The binder covers a patch of mixed chemistry on 2-amino-4-hydroxy-6-hydroxymethyldihydropteridine pyrophosphokinase from Alistipes indistinctus. The surface includes a loop bearing aromatic rings, a strand with acidic side chains, a loop presenting proline and leucine, and the start of a helix.

Target sequence: MARVILLTGGNLGDVRATLAGARLKLAERVGAETAASSLWESPPWGFEAPEQFLNQVLIFETALEPEHVLDICQQIEREAGRIRPRAADGIATGTGCQAGAGCNKTAGADHEAMGRQYGSRTLDIDILFYDDRVIDTPRLTVPHPLMQQRGFVLRPLCEVLPGFMHPVLHKSVRQLLDELSE

Starting binder, 69 residues long: QSEDEELDEEAEEAFEFLLEFGRRLGLSPELVERLFRREYRILKRRGVYKPHSFVMGMPERLERAARRQ

Structure prediction before any mutation:
Amino acid sequence: MARVILLTGGNLGDVRATLAGARLKLAERVGAETAASSLWESPPWGFEAPEQFLNQVLIFETALEPEHVLDICQQIEREAGRIRPRAADGIATGTGCQAGAGCNKTAGADHEAMGRQYGSRTLDIDILFYDDRVIDTPRLTVPHPLMQQRGFVLRPLCEVLPGFMHPVLHKSVRQLLDELSE
Amino acid sequence: QSEDEELDEEAEEAFEFLLEFGRRLGLSPELVERLFRREYRILKRRGVYKPHSFVMGMPERLERAARRQ
């Protein structure tokens, strides 16, 4: 069994429901949830970003290998943002954006545009840590790069694991968060 | 082209938005672009790029740059 630490985030639609749904799917497919942070709102970008940017850290015990966890995370993201498929009739566009033929640039003003209008995304799931391992494969980098520069990662992580030592930086999560504020 | 990776559509849309955000912080468009492309490249090369996480990380990056002016 290994400990995997994930970050969920979103800012489109009913974000609280989206994150709650992802949390249940992760518990079902990845393994037993052992901790969860509160939902943390990121500051707006200095004006009316239209929706809350919410993040949550989740911790699971898993028997799955890191790349299998990644596959599951990507599947859950697609289920929540199941928008690019296909049909191009625009019905699923409210939860994401996928190209029809060449419409990538042009209007996006139709139903697809609503999903992209504020840099919005229905759901991202990032793998922050897998035990204390350092993983660097073509598909997966763990610990997540740049996490030490991101308050939207460090604040929820510090809520649940303030004393965890970053296996490369050799600083605790609390130390990383304190340094970010300086 | 291998020096500067092409931005995906979501990143391109975010770039215009972040130029305005940086302008309100007193940052030049050139500095905003340089920071934006650097972070984009790091995440893409490491296989961990996610559009939401990238867009979320850029305002904090720009605020740090503004404080160091």

Initially, the binder's first helix meets the target's Trp45 and Phe47, and its second lies against target Leu146. The following loop and third helix reach the target's Asp124, Asp126 and Phe152. All structures here are computed, so every effect on binding is a prediction rather than a measurement. Each candidate is made from, and compared with, the best design so far, called the parent sequence.

## Candidate 1: positions 42 and 46

With Ile42 to Leu and Arg46 to Phe, the predicted interaction with the target is about the same. In the second helix, Leu42 only grazes target Leu146. Phe46 keeps contact with target Pro145 but gives up a salt bridge to Asp136 and a backbone hydrogen bond to Thr141, suggesting that these are dispensable or compensated here. The parent sequence stays.

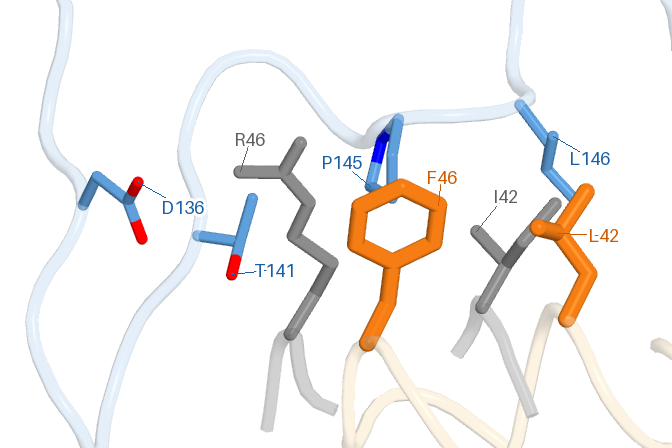
Arg46 to Phe and Ile42 to Leu, with old side chains gray, new ones orange, and target Asp136, Thr141, Pro145 and Leu146 blue. Each close-up shows one of several predicted models, with close polar atoms joined by dashes; the discussion ignores those that don't recur across predictions.

## Candidate 2: positions 46 and 47

What Arg46 to His and Gly47 to Ala do is boost predicted binding. His46 loses the salt bridge to target Asp136, but keeps the backbone hydrogen bond to Thr141 and adds one from its side chain. In the binder's loop, alanine supplies a methyl group and rests against target Arg139, which glycine hardly reached. Either could help, and both are carried forward.

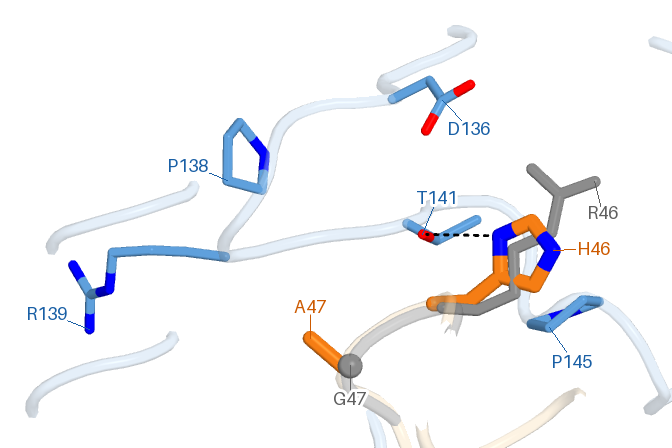
Arg46 to His and Gly47 to Ala beside target Asp136, Arg139 and Thr141.

## Candidate 3: position 59

Put simply, Pro59 to Arg is predicted to make the binder stick far more tightly. Both residues lie against target Trp45, while the binder's neighbouring Glu60 gains a hydrogen bond to the backbone of target Phe152. Proline lacks the amide hydrogen that a helix uses for bonding, so removing it may let the third helix settle better. Arg59 joins the parent sequence.

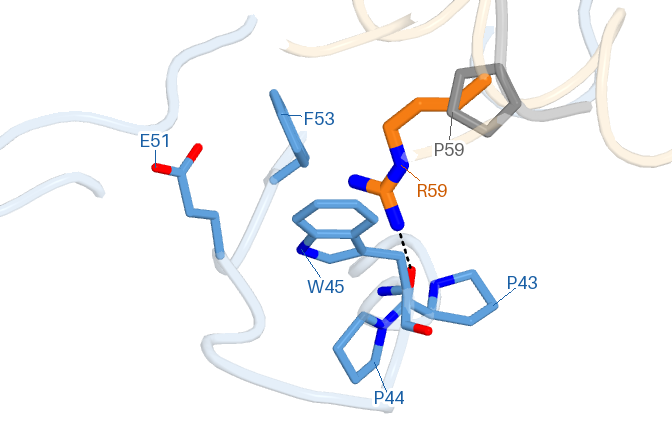
Pro59 to Arg with target Trp45 and Phe53.

## Candidate 4: positions 46 and 48

Introducing His46 to Arg and Val48 to Gly decreases the computed affinity. Arg46 still touches target Thr141, but without the backbone hydrogen bond or the Pro145 contact. Glycine leaves little of valine's packing against target His144 and Pro145, and may also loosen the binder's loop. Neither replacement is kept.

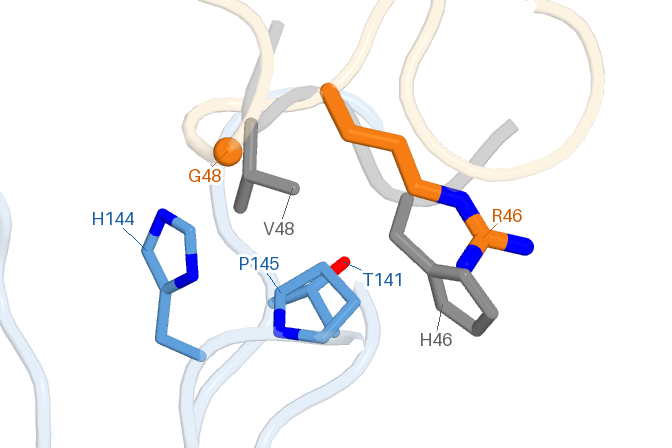
His46 to Arg and Val48 to Gly near target Thr141, His144 and Pro145, with the old binder laid onto the new pose.

## Candidate 5: positions 20, 39 and 43

With Glu20 to Gly, Glu39 to Arg and Leu43 to Ile, the modelled interaction is disfavoured. Position 39 leaves target Leu146 and hydrogen bonds to Gln149, but brings a positive charge close to target Arg150. Ile43 retains the Leu146 contact. Position 20 has no stable contact either way, though glycine could weaken the first helix. The parent sequence is unchanged.

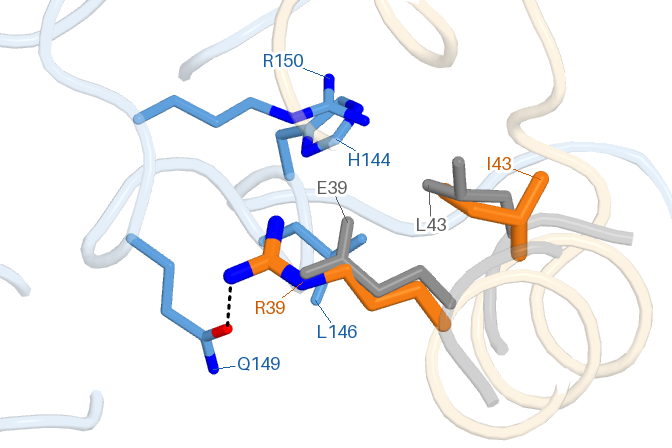
Glu39 to Arg and Leu43 to Ile with target Leu146, Gln149 and Arg150.

## Candidate 6: positions 54, 57 and 60

What Phe54 to Arg, Gly57 to Leu and Glu60 to Leu do is sharply reduce predicted binding. The variant cannot be placed reliably on the target, so any explanation rests on the parent. Leucine cannot make Glu60's hydrogen bonds to the backbone of target Gly151 and Phe152. Added charge at 54 and bulk at 57, both near target Arg150, might also hurt. All are dropped.

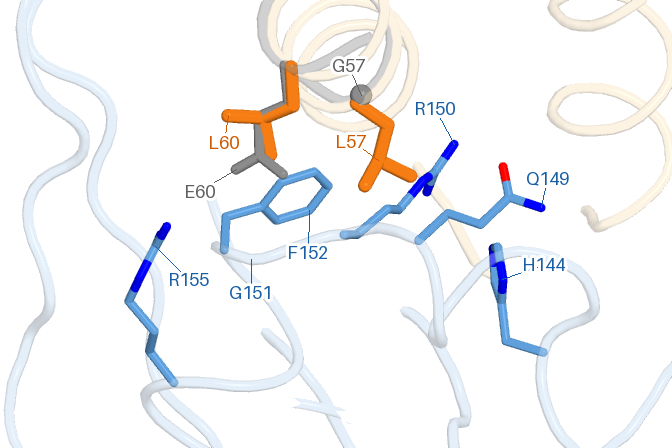
Glu60 to Leu and Gly57 to Leu near target Arg150, Gly151 and Phe152, with the variant laid onto the earlier design's pose.

## Candidate 7: position 60

Put simply, Glu60 to Asp makes the modelled binder stick less tightly. Aspartate keeps the hydrogen bond to the backbone of target Gly151, but loses the one to Phe152 and the packing against Arg150 and Gly151. The charge is the same and the side chain is one carbon shorter, so reach appears to matter. Glu60 stays.

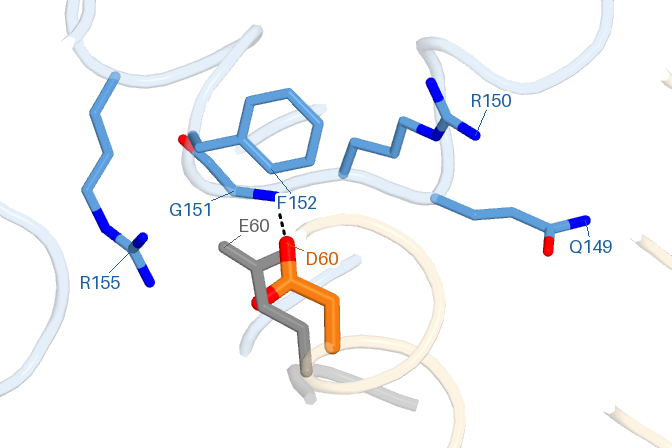
Glu60 to Asp beside target Arg150, Gly151 and Phe152.

## Candidate 8: positions 10 and 50

Introducing Glu10 to Ser and Lys50 to Tyr lowers the expected affinity. Position 10 only skims the target in either form. In the binder's loop, Tyr50 still touches target Asp124 but loses lysine's salt bridge to Glu77 and hydrogen bond to the Ile125 backbone. Removing a positive charge from this acidic area is the likelier cause, and the pair is discarded.

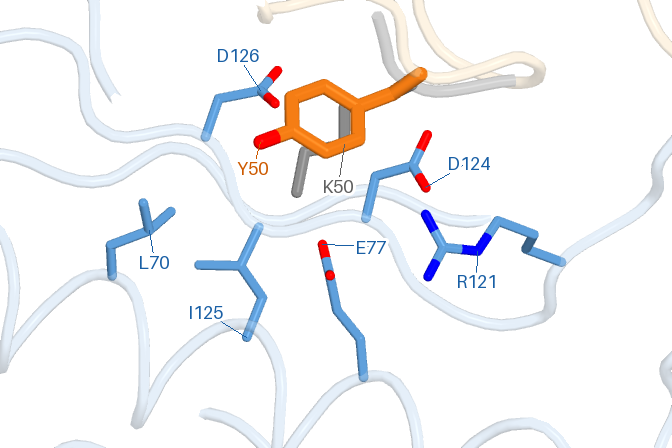
Lys50 to Tyr with target Glu77, Asp124 and Ile125.

## Candidate 9: positions 39 and 43

With Glu39 to Asn and Leu43 to Tyr, the interaction is predicted to be strongly disfavoured. Asn39 largely lets go of target Leu146, while Tyr43 keeps that contact and extends to Arg150. Binder Val48 loses target His144, although Lys50 gains a salt bridge to target Asp126. The larger ring may disturb the fit, but the contacts do not explain so large a drop. The parent sequence stands.

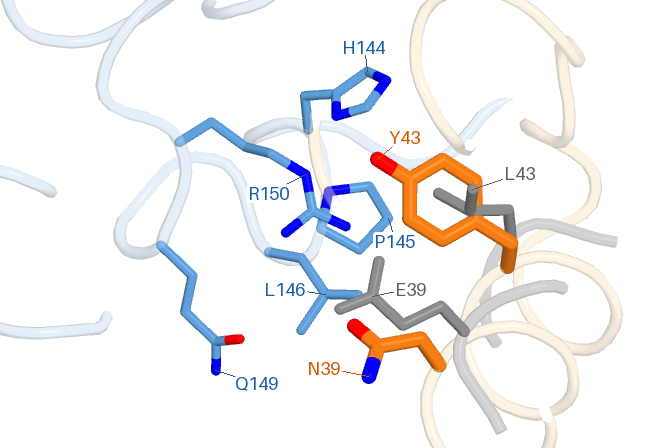
Leu43 to Tyr and Glu39 to Asn near target His144, Leu146 and Arg150.

## Candidate 10: positions 55 and 56

What Val55 to Glu and Met56 to Gln do, basically, is boost computed binding. Valine had no lasting contact, whereas Glu55 lies against target Phe53 and forms a salt bridge with Arg116. Gln56 loses methionine's contact with target Ser42, keeps Phe53 and Phe152, and adds a hydrogen bond to Asn55. These third-helix residues seem to combine packing with polar pairing, and both are kept.

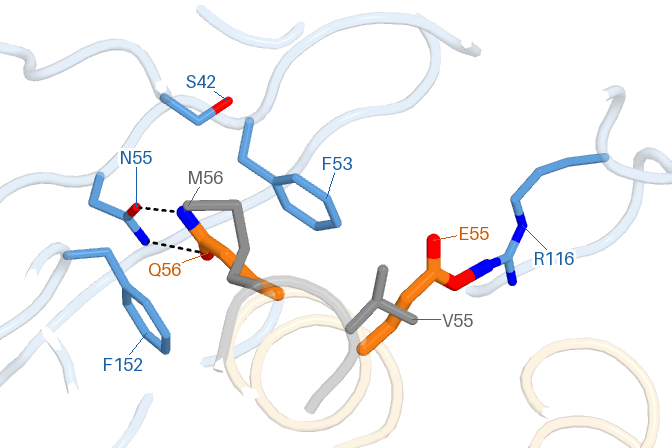
Met56 to Gln and Val55 to Glu with target Phe53, Asn55, Arg116 and Phe152.

## Candidate 11: positions 10, 48 and 52

Put simply, Glu10 to Asp, Val48 to Ala and His52 to Gln are predicted to tighten the binder's hold. Gln52 gives up target Asn11 and Leu12, retains hydrogen bonds with Arg121 and Asp124, and adds one to the Leu123 backbone. That may outweigh the losses: Asp10 lacks the salt bridge to target Arg82, and Ala48 keeps target Pro145 but not Thr141 or His144. The effects cannot be separated, and all three replacements go forward.

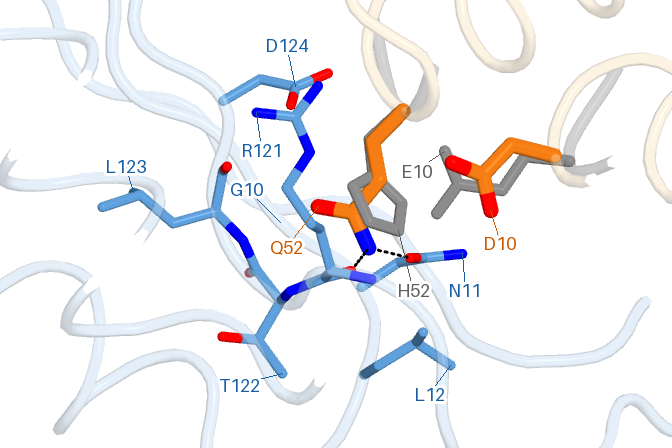
His52 to Gln and Glu10 to Asp with target Asn11, Arg121, Leu123 and Asp124.

## Candidate 12: positions 46 and 60

Introducing His46 to Thr and Glu60 to Gln decreases the predicted affinity. Thr46 preserves histidine's contacts. Gln60 has glutamate's length without its charge, and loses the salt bridge to target Arg155 and the hydrogen bond to the Phe152 backbone. This suggests that charge matters here as well as reach. Neither replacement is adopted.

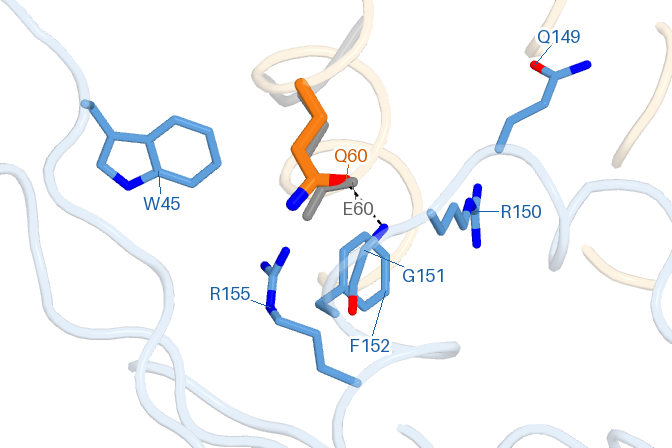
Glu60 to Gln beside target Gly151, Phe152 and Arg155.

## Candidate 13: positions 56 and 60

With Gln56 to Phe and Glu60 to Ser, the computed interaction is heavily disfavoured. Phe56 touches target Asn11 and Phe53, but loses Phe152 and the hydrogen bond to Asn55. The short Ser60 makes no persistent contact. Both changes strip polar anchors from the third helix, which plausibly explains the drop. The parent sequence is retained.

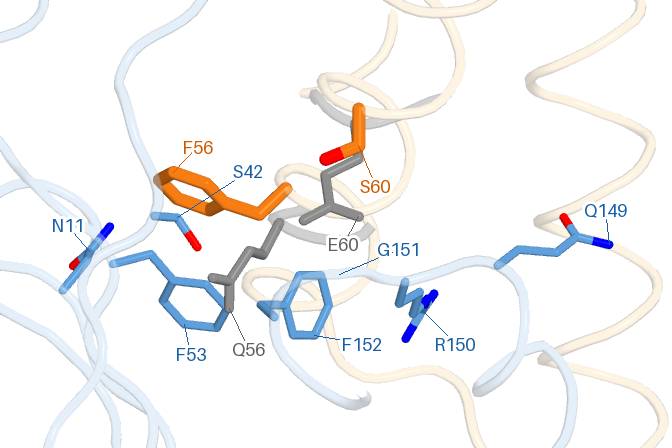
Gln56 to Phe and Glu60 to Ser with target Asn11, Phe53, Gly151 and Phe152.

## Candidate 14: positions 10 and 50

What Asp10 to Gly and Lys50 to His do is reduce modelled binding. His50 hydrogen bonds to target Asp126 but, like tyrosine, loses Glu77 and Ile125, and binder Ser53 loses its own bond to Asp126. Lysine's long, charged side chain again looks useful, though glycine in the first helix could share the blame. Both replacements are set aside.

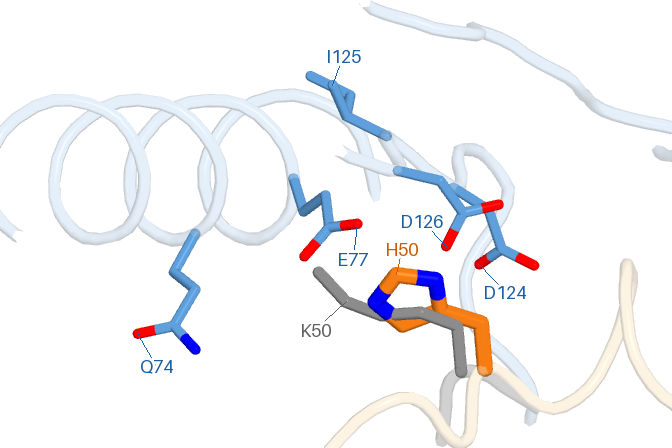
Lys50 to His with target Glu77, Ile125 and Asp126.

## Candidate 15: positions 39 and 52

Put simply, Glu39 to Asp and Gln52 to Asn are expected to leave the binder sticking much as before. Asp39 still meets target Leu146. Asn52 keeps the hydrogen bond to target Arg121 and trades those with Leu123 and Asp124 for one to Asn11. Gains elsewhere, including a salt bridge from binder Lys50 to target Asp126, may offset the losses. The parent sequence stays.

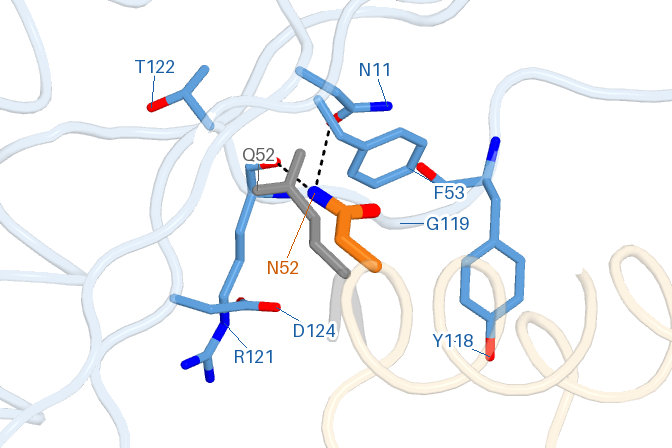
Gln52 to Asn near target Asn11, Arg121 and Asp124.

## Candidate 16: positions 17, 46 and 59

Introducing Phe17 to Glu, His46 to Arg and Arg59 to Phe leaves predicted affinity about unchanged. Glu17 exchanges packing against target Pro50 and Arg116 for a salt bridge to Arg121, and Arg46 keeps histidine's contacts. Phe59 meets target Trp45 and Phe53 and removes a like charge near Arg116, while binder Gln52 loses its bond to target Arg121. Gains and losses may cancel, and nothing is carried forward.

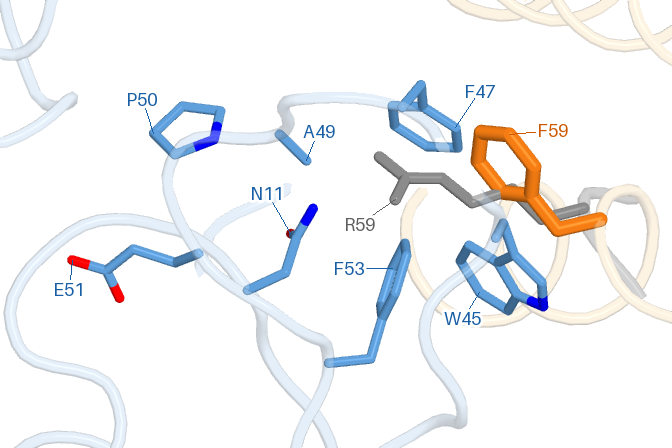
Arg59 to Phe with target Trp45 and Phe53.

## Candidate 17: position 25

With Leu25 to Lys, the modelled interaction is essentially unaffected. The first helix loses leucine's contact with target Phe47, and lysine finds no regular partner. Binder Glu63 also stops resting against target Trp45. These contacts appear to contribute little, and the parent sequence keeps Leu25.

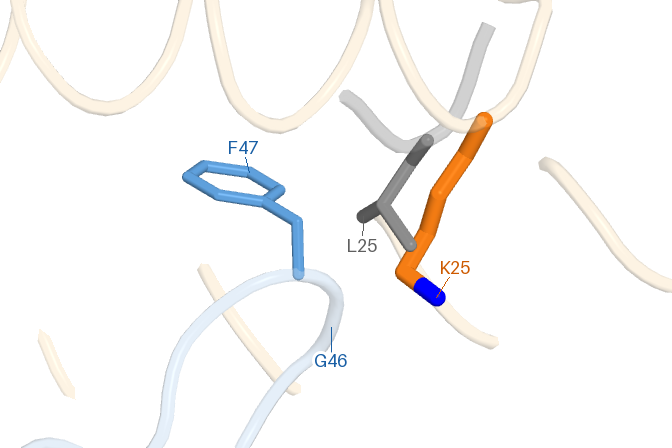
Leu25 to Lys beside target Gly46 and Phe47.

## What the predictions favour

The best design overall is candidate 11, with a confidently modelled interface and far better predicted binding than the start. It carries Glu10 to Asp, Arg46 to His, Gly47 to Ala, Val48 to Ala, His52 to Gln, Val55 to Glu, Met56 to Gln and Pro59 to Arg.

Final sequence: QSEDEELDEDAEEAFEFLLEFGRRLGLSPELVERLFRREYRILKRHAAYKPQSFEQGMRERLERAARRQ

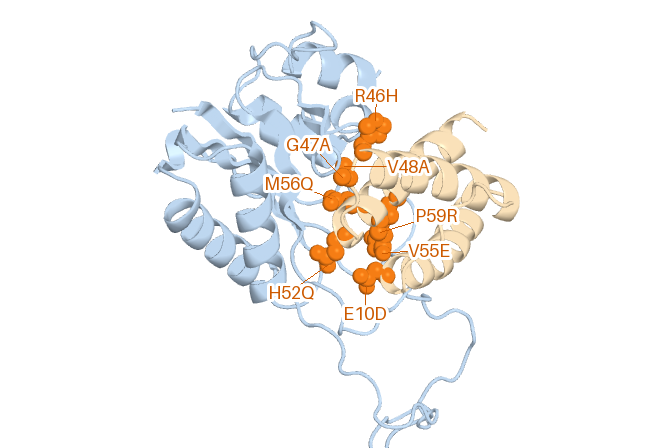
The final complex, with the target pale blue, the binder pale orange and side chains that differ from the start as orange spheres.

The predictions favour a binder anchored through its loop and third helix. Glutamate at 60 has the reach and charge to engage the target's Gly151, Phe152 and Arg155, and lysine at 50 pairs with target Glu77. An amide side chain at 52 suits the backbone around target Arg121, while Ser53, never varied, bonds to target Asp124 and Asp126. Glu55 and Gln56 are favoured as a pair, facing target Arg116 and Asn55. At 59, arginine is strongly preferred to proline, and phenylalanine is tolerated in combination with other replacements.

Around these anchors, the models favour keeping Leu43 against target Leu146 and small nonpolar residues at 47 and 48, whereas positions 25 and 46 accept some variety. They argue against proline at 59 and a shorter or uncharged residue at 60. Less certainly, because the replacements came in groups, they also disfavour an aromatic ring at 43, 50 or 56, glycine at 48, and a positive charge at 39 beside the target's Arg150.